# Nanobody variants against a DUF1499 domain-containing protein

The target is a DUF1499 domain-containing protein from Sporolactobacillaceae.

Target sequence: MSRNSGIQGVIDGKLAACPRTPNCVSSTHTDLNRYMAPIEYDGFTLEEAKKILVEVLGTLPKIEIKKNDGQYIYAEAKTFVFEFFNDVEFYFDEEEKVIHFRSASRLGFADLGTNKRRIQSVVARFYNRIDELKRKN

Starting nanobody, numbered sequentially along the chain: EVQLVESGGGLVQPGRSLTLSCAASGFTISFKTMGWYRQAPGKQRELVAAISRRYTAYADSVKGRFTISRDNAKNSIYLQMNSLRPEDTALYYCARIVATSRGQEVDVWGQGTQVTVSS

Predicted structure:
Amino acid sequence: MSRNSGIQGVIDGKLAACPRTPNCVSSTHTDLNRYMAPIEYDGFTLEEAKKILVEVLGTLPKIEIKKNDGQYIYAEAKTFVFEFFNDVEFYFDEEEKVIHFRSASRLGFADLGTNKRRIQSVVARFYNRIDELKRKN
Amino acid sequence: EVQLVESGGGLVQPGRSLTLSCAASGFTISFKTMGWYRQAPGKQRELVAAISRRYTAYADSVKGRFTISRDNAKNSIYLQMNSLRPEDTALYYCARIVATSRGQEVDVWGQGTQVTVSS
């Protein structure tokens, strides 16, 4: 049970909406309290942006990539103390050159701040890497 | 040279509607996250609606009453405001919202257009 989040992946070019619990953030949510703007990757191809994101995820603690297929990446994240699982999904929109994301806890008790902080860390590290690559040519 | 110019504000009675427009120049809005912020007297500026290519999001206080939309041909976004209330009185700003290394920020603000809802 705790290993299966009920994630739906990408349907009709969209990640699933956040569940009603306060433990989810997404770039596609209609509620600004759970919304964060998608990540931009202008100037890079899909393959380049995916490689950067995989590298970034590898720098974060307790994250394991479970699926990396086409325009989609799925990772599990665990807390240290109680091993609660969080599901982190990314969808690359090639037309807009953005990465949509959804970060959700499997249990209703995980705090929303954890998912927000995780996404903020991903965003910060992704753009730092982008900036480094642009400086190198 | 990058600019956002709002229009459509005014004085209206409670229960009525207004449409705000925001014309962008110096960049193409079709691939950007754009939003409407508002600042009521004595309050902090708050995001009330955001739009990306296919997604919109709203603050609880305006959900069901306000609709953000985009017209790529006119390089503009709009805010349809229905069932206006006195608490919607504010200076409304168009904004370009970007993800940065520090999170989410506005990198271009419009000058603002005043909406006043009063009897």

Every structure and binding outcome described here comes from computational prediction, and none has been measured.

## The CDR2 backbone

Does Tyr58→Leu, in the nanobody's CDR2, weaken binding?

Prediction: No, binding looks about the same. Tyr58 makes backbone-to-backbone hydrogen bonds with target Thr30 and Leu32. Leucine has the same backbone atoms, which may explain the tolerance, although the variant's pose is uncertain. The starting design remains the best design so far.

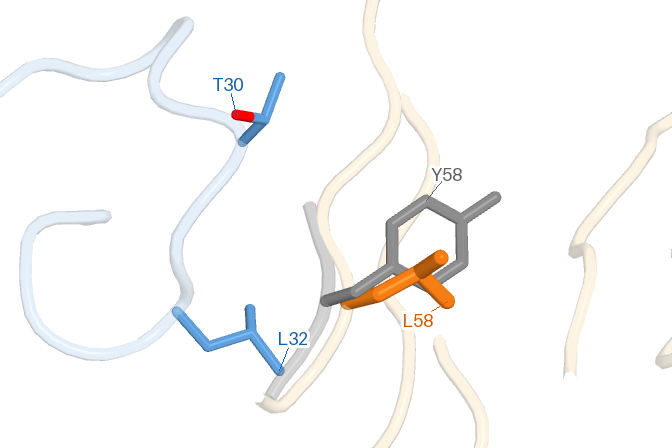
Tyr58→Leu beside target Thr30 and Leu32, with the old side chain in gray, the new one in orange and target residues in blue. In every panel, a dashed line is a polar contact in that particular model; only those that persist from model to model count as bonds in the text.

## CDR3 and CDR1

Should Ser101→Thr, in CDR3, be considered a downgrade from the best design so far?

Prediction: Yes, a downgrade. Ser101 rests against Ala124 in a target helix, while the threonine variant cannot be placed reliably. Threonine's extra methyl group may crowd the helix or restrict the binder's loop.

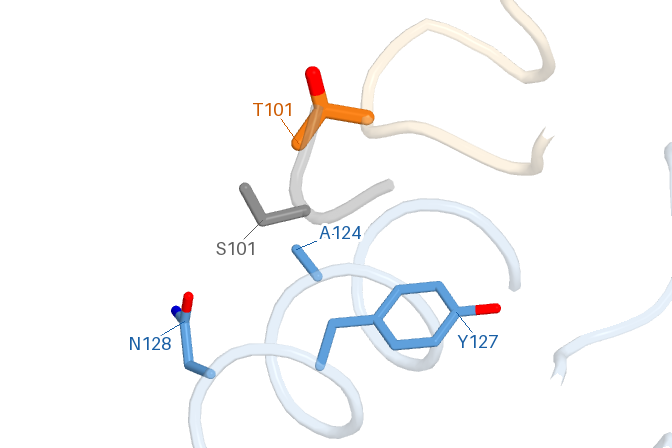
Ser101→Thr laid onto the earlier design's pose, with target Ala124, Tyr127 and Asn128.

Is binding impaired by Thr33→Trp, in CDR1?

Prediction: Yes, impaired. Thr33 only grazes target Tyr35, Ala37 and Pro38, but light contact need not mean there is room for a large double ring. Crowding is a plausible cause, though there is no dependable pose to check it against.

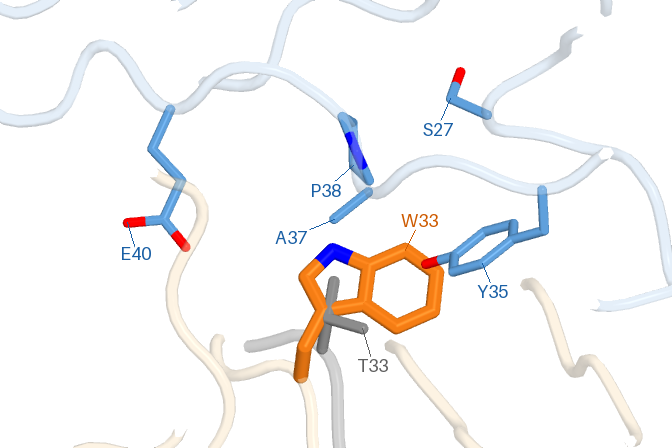
Thr33→Trp with target Ser27, Tyr35, Ala37, Pro38 and Glu40.

Does Ser101→Gly, in CDR3, weaken binding?

Prediction: No, it strengthens it. Where serine sits against target Ala124, glycine just brushes Gln120, Val123 and Ala124. Together with the threonine result, this suggests that less bulk, or a freer backbone, lets the loop settle beside the helix. Gly101 is carried forward into the best design so far.

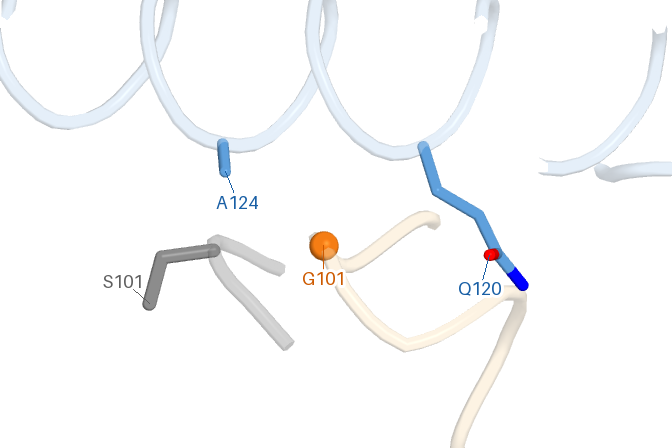
Ser101→Gly near target Gln120 and Ala124, with the old binder laid onto the new pose.

Is Ile97→Tyr, in CDR3, a step down from the best design so far?

Prediction: Yes, a large one. Ile97 makes only glancing contact with target Ala37 and Glu40, and the tyrosine variant has no clear binding pose. The isoleucine may help shape CDR3, or occupy a space too narrow for a ring.

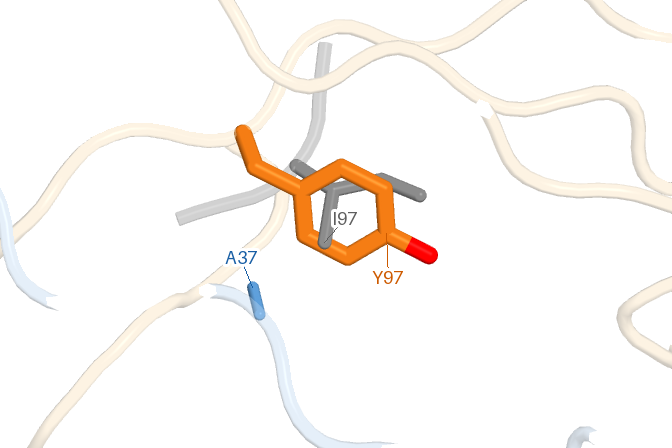
Ile97→Tyr laid onto the earlier design's pose, next to target Ala37.

## CDR2 side chains and the target's loops

Is binding impaired by Ala57→Met, in CDR2?

Prediction: Yes, severely. The methyl group of Ala57 nestles among target Thr30, Leu32 and Tyr35. Methionine is also nonpolar but much longer, and no convincing complex emerges with it. It probably cannot fit without pushing CDR2 away from this loop.

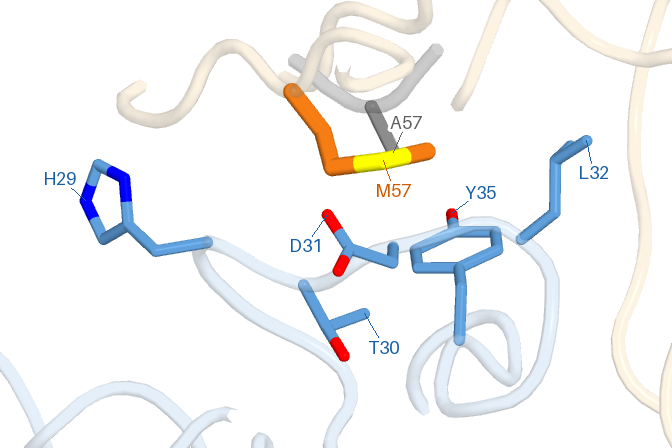
Ala57→Met with target His29, Thr30, Asp31, Leu32 and Tyr35.

Does Tyr55→Trp, in CDR2, weaken binding?

Prediction: Yes, it does. Tyr55 lies against target Lys14, Thr28 and His100. Tryptophan keeps Lys14 and Thr28 but loses His100, and elsewhere binder Phe31 loses its contact with target Glu95. An aromatic ring alone is apparently not enough, since its shape also seems to matter.

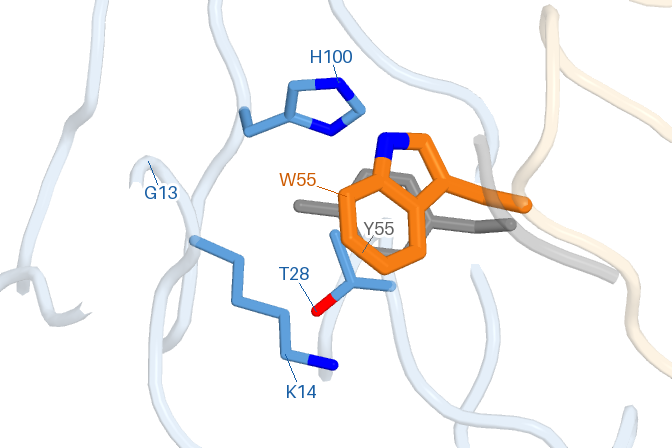
Tyr55→Trp with target Gly13, Lys14, Thr28 and His100.

Should Tyr55→Gly count as a downgrade from the best design so far?

Prediction: Yes, a major downgrade. Glycine has no side chain to lay against target Lys14, Thr28 and His100, and the binder's placement becomes uncertain. The drop is larger than with tryptophan, which suggests that an imperfect ring is worth more here than an empty space.

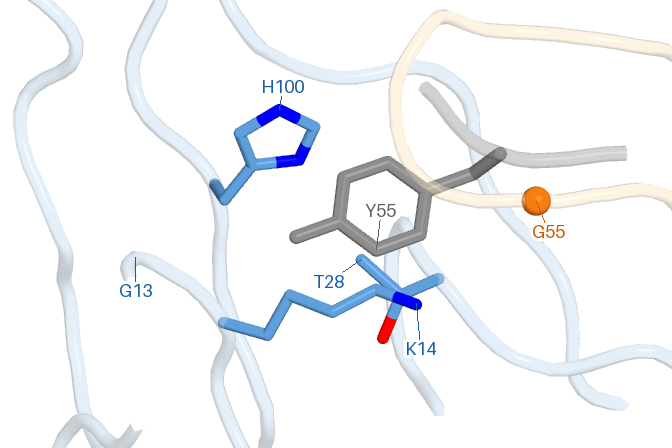
Tyr55→Gly beside target Gly13, Lys14, Thr28 and His100.

Does binding suffer with Ala57→Leu, in CDR2?

Prediction: Yes, badly. Leucine puts a branched side chain where alanine meets target Thr30, Leu32 and Tyr35, and no reliable pose results. As with methionine, the likely problem is volume: a hydrophobic neighborhood rewards a larger hydrophobic residue only if it has room for one.

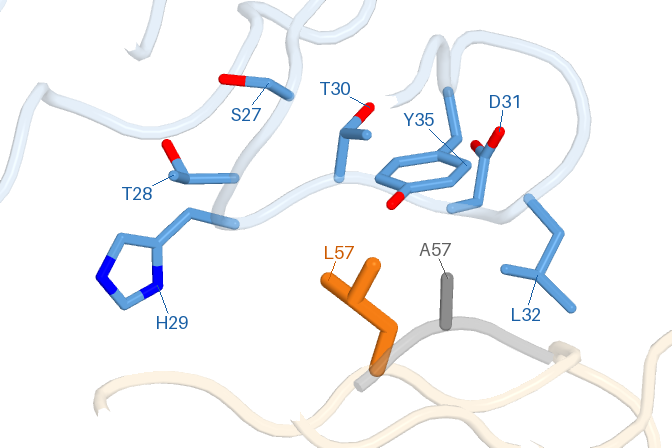
Ala57→Leu with the target stretch from Ser27 to Leu32, plus Tyr35.

## Across CDR3 and CDR2

Does Thr100→Asp, in CDR3, weaken binding?

Prediction: Yes, by a wide margin. Binder Thr100 lightly touches Val123 in the target helix, and the aspartate's contacts cannot be established. Bringing a carboxylate next to a nonpolar valine may strip away its water without offering a partner in return.

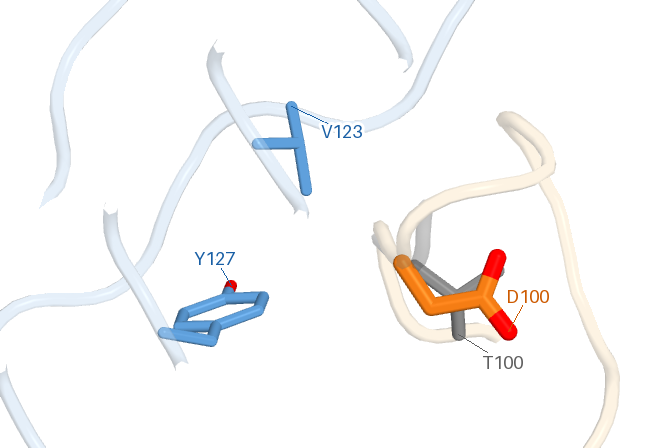
Thr100→Asp near target Val123 and Tyr127.

Is Ile97→Arg, in CDR3, a downgrade from the best design so far?

Prediction: Yes, a steep one. Ile97 skims target Ala37 and Glu40, so a salt bridge from arginine to Glu40 is conceivable, but no trustworthy pose supports it. With tyrosine also faring poorly, the position seems to prefer a compact aliphatic side chain.

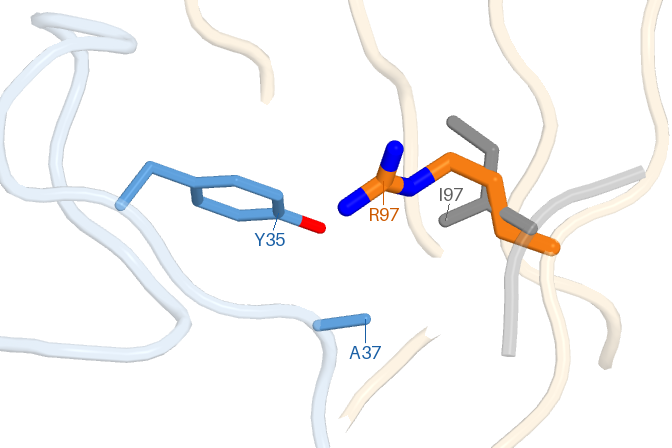
Ile97→Arg laid onto the earlier design's pose, with target Tyr35 and Ala37.

Is binding impaired by Tyr55→Arg, in CDR2?

Prediction: Yes, impaired. The model is too uncertain to show whether arginine keeps any of tyrosine's contacts with target Lys14, Thr28 and His100. Its long chain and flat tip may partly stand in for the ring, which would explain why it costs less than glycine.

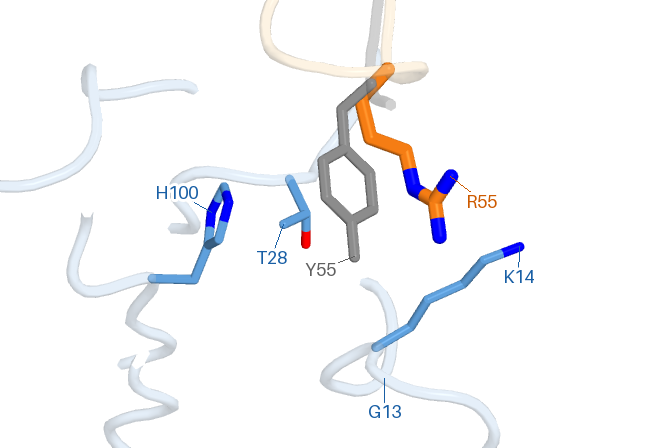
Tyr55→Arg alongside target Gly13, Lys14, Thr28 and His100.

Does Thr100→Lys, in CDR3, weaken binding?

Prediction: Yes, greatly. A long, positively charged side chain replaces the threonine at the edge of target Val123, and the pose is again unresolved. Since both charges fare poorly, the trouble is probably not the sign. The site may disfavor any charge, or depend on threonine's short, branched shape.

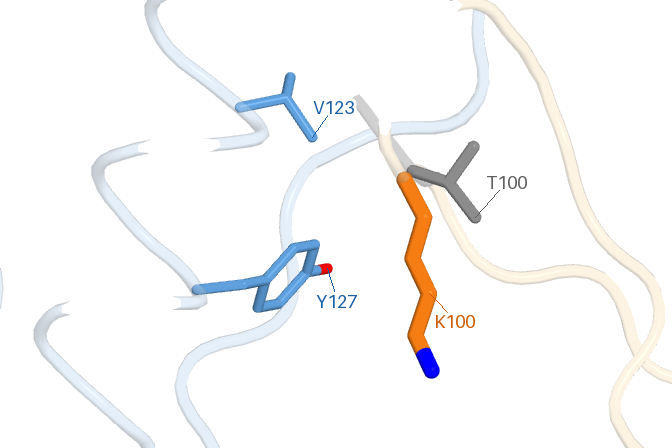
Thr100→Lys near target Val123 and Tyr127.

Should Arg53→Thr, in CDR2, be considered a downgrade from the best design so far?

Prediction: No, a large upgrade. Arg53 lies against target Glu95 and Glu96, with a salt bridge to Glu95 and a backbone hydrogen bond to Glu96. Threonine gives up those bonds and the Glu95 contact, but stays against Glu96 and gains a hydrogen bond to His100 in a target strand.

The change spreads. Binder Ser52 now hydrogen-bonds to target Tyr35 and meets Pro38. Meanwhile, binder Phe31 leaves target Glu95, binder Lys32 loses its salt bridge to target Asp42, and binder Gln104 comes off target Tyr35. The shorter side chain may let CDR2 seat more closely, outweighing the lost salt bridges. Thr53 joins Gly101 in the best design so far.

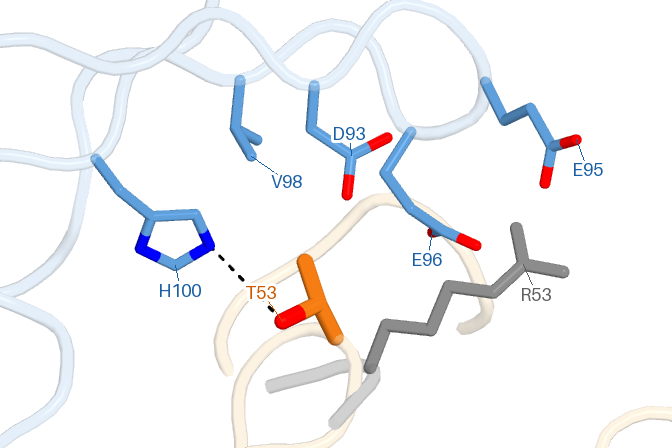
Arg53→Thr with target Asp93, Glu95, Glu96, Val98 and His100.

## Around the target's Leu32

Is binding impaired by Ala57→Trp, in CDR2?

Prediction: Yes, heavily. Alanine's snug contact with target Thr30, Leu32 and Tyr35 gives way to a complex with no well-defined arrangement. Flexible, branched and aromatic replacements all do much worse here, which points to size as their shared problem.

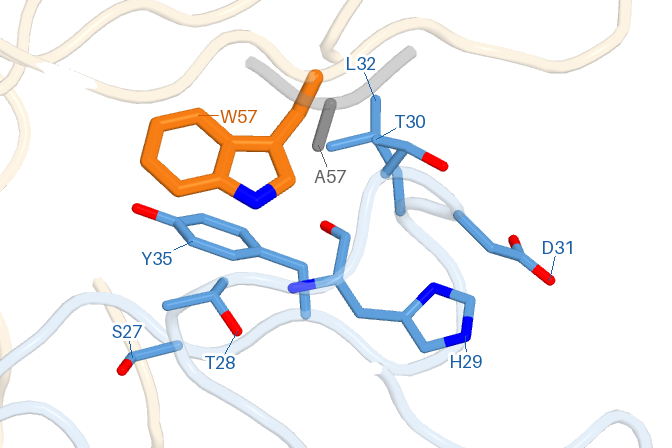
Ala57→Trp with target residues Ser27 through Leu32 and Tyr35.

Does Ala59→Tyr, in CDR2, weaken binding?

Prediction: Yes, sharply. Both side chains make only marginal contact with target Leu32, so the ring adds no real packing. Elsewhere, the hydrogen bond from binder Thr53 to target His100 disappears. The added bulk may shift CDR2, but the local contacts do not explain so large a drop.

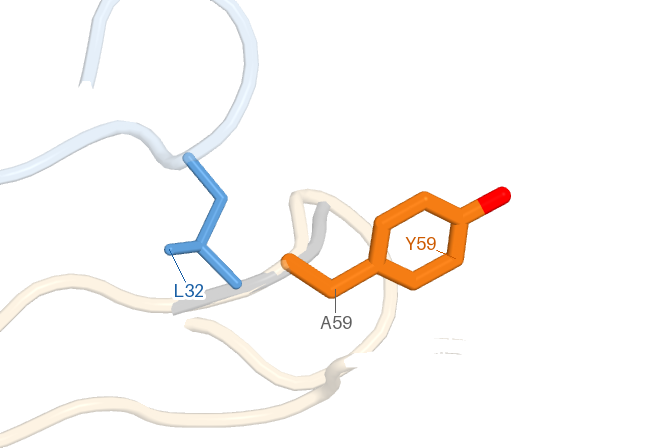
Ala59→Tyr next to target Leu32.

## CDR1 and the target's acidic loop

Is Phe31→Gly, in CDR1, a step down from the best design so far?

Prediction: No, a step up. Phe31 presses its nonpolar ring against target Glu96, whereas glycine offers that residue a backbone hydrogen bond. Binder Asn72 also gains a hydrogen bond to Glu96, and binder Arg54 gains one to the backbone of target Asp12, although binder Ser52 loses its bond to target Tyr35. Removing the ring plausibly lets polar groups reach the glutamate. Gly31 is kept.

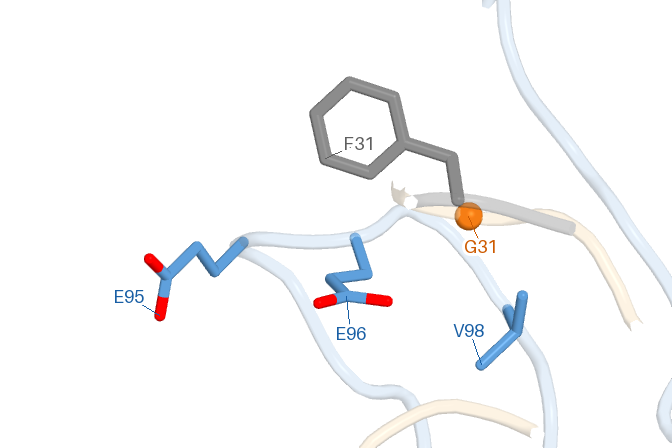
Phe31→Gly with target Glu95, Glu96 and Val98.

## What this target wants from a binder

The best design overall carries Phe31→Gly + Arg53→Thr + Ser101→Gly. It is predicted to be far better than the start, and its interface is modelled with confidence.

Final sequence: EVQLVESGGGLVQPGRSLTLSCAASGFTISGKTMGWYRQAPGKQRELVAAISTRYTAYADSVKGRFTISRDNAKNSIYLQMNSLRPEDTALYYCARIVATGRGQEVDVWGQGTQVTVSS

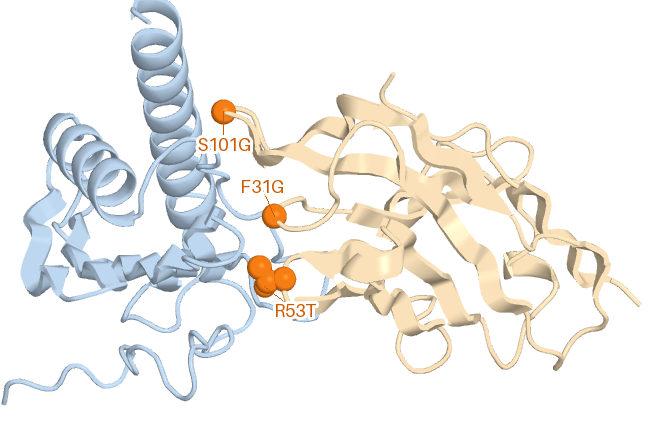
The whole final complex, with the target in pale blue, the binder in pale orange and the side chains that differ from the start as orange spheres.

The predictions favor an interface built around a closely fitting CDR2. Position 53 suits a short polar threonine that hydrogen-bonds to target His100. Position 55 does best with tyrosine, which covers target Lys14, Thr28 and His100, and position 57 with a small alanine against target Thr30, Leu32 and Tyr35. Binder Arg54 hydrogen-bonds to the backbone of target Asp12 and Gly13, while position 58 contributes through its own backbone and appears to tolerate leucine.

Outside CDR2, the models favor glycine at 101, beside the target helix, and at 31, where the binder's backbone joins framework Arg70 and Asn72 around target Glu96. They also favor keeping binder Thr33, Ala59, Ile97 and Thr100, a reminder that a residue making little contact is not necessarily free to change.

The replacements to avoid, by these predictions, are added bulk at 33, 57, 59, 97 or 101, either charge at 100, and loss of the tyrosine at 55. Every predicted gain in this series comes from a smaller side chain, but shrinking Tyr55 to glycine is very costly, so the lesson is to trim selectively and keep the ring that already fits.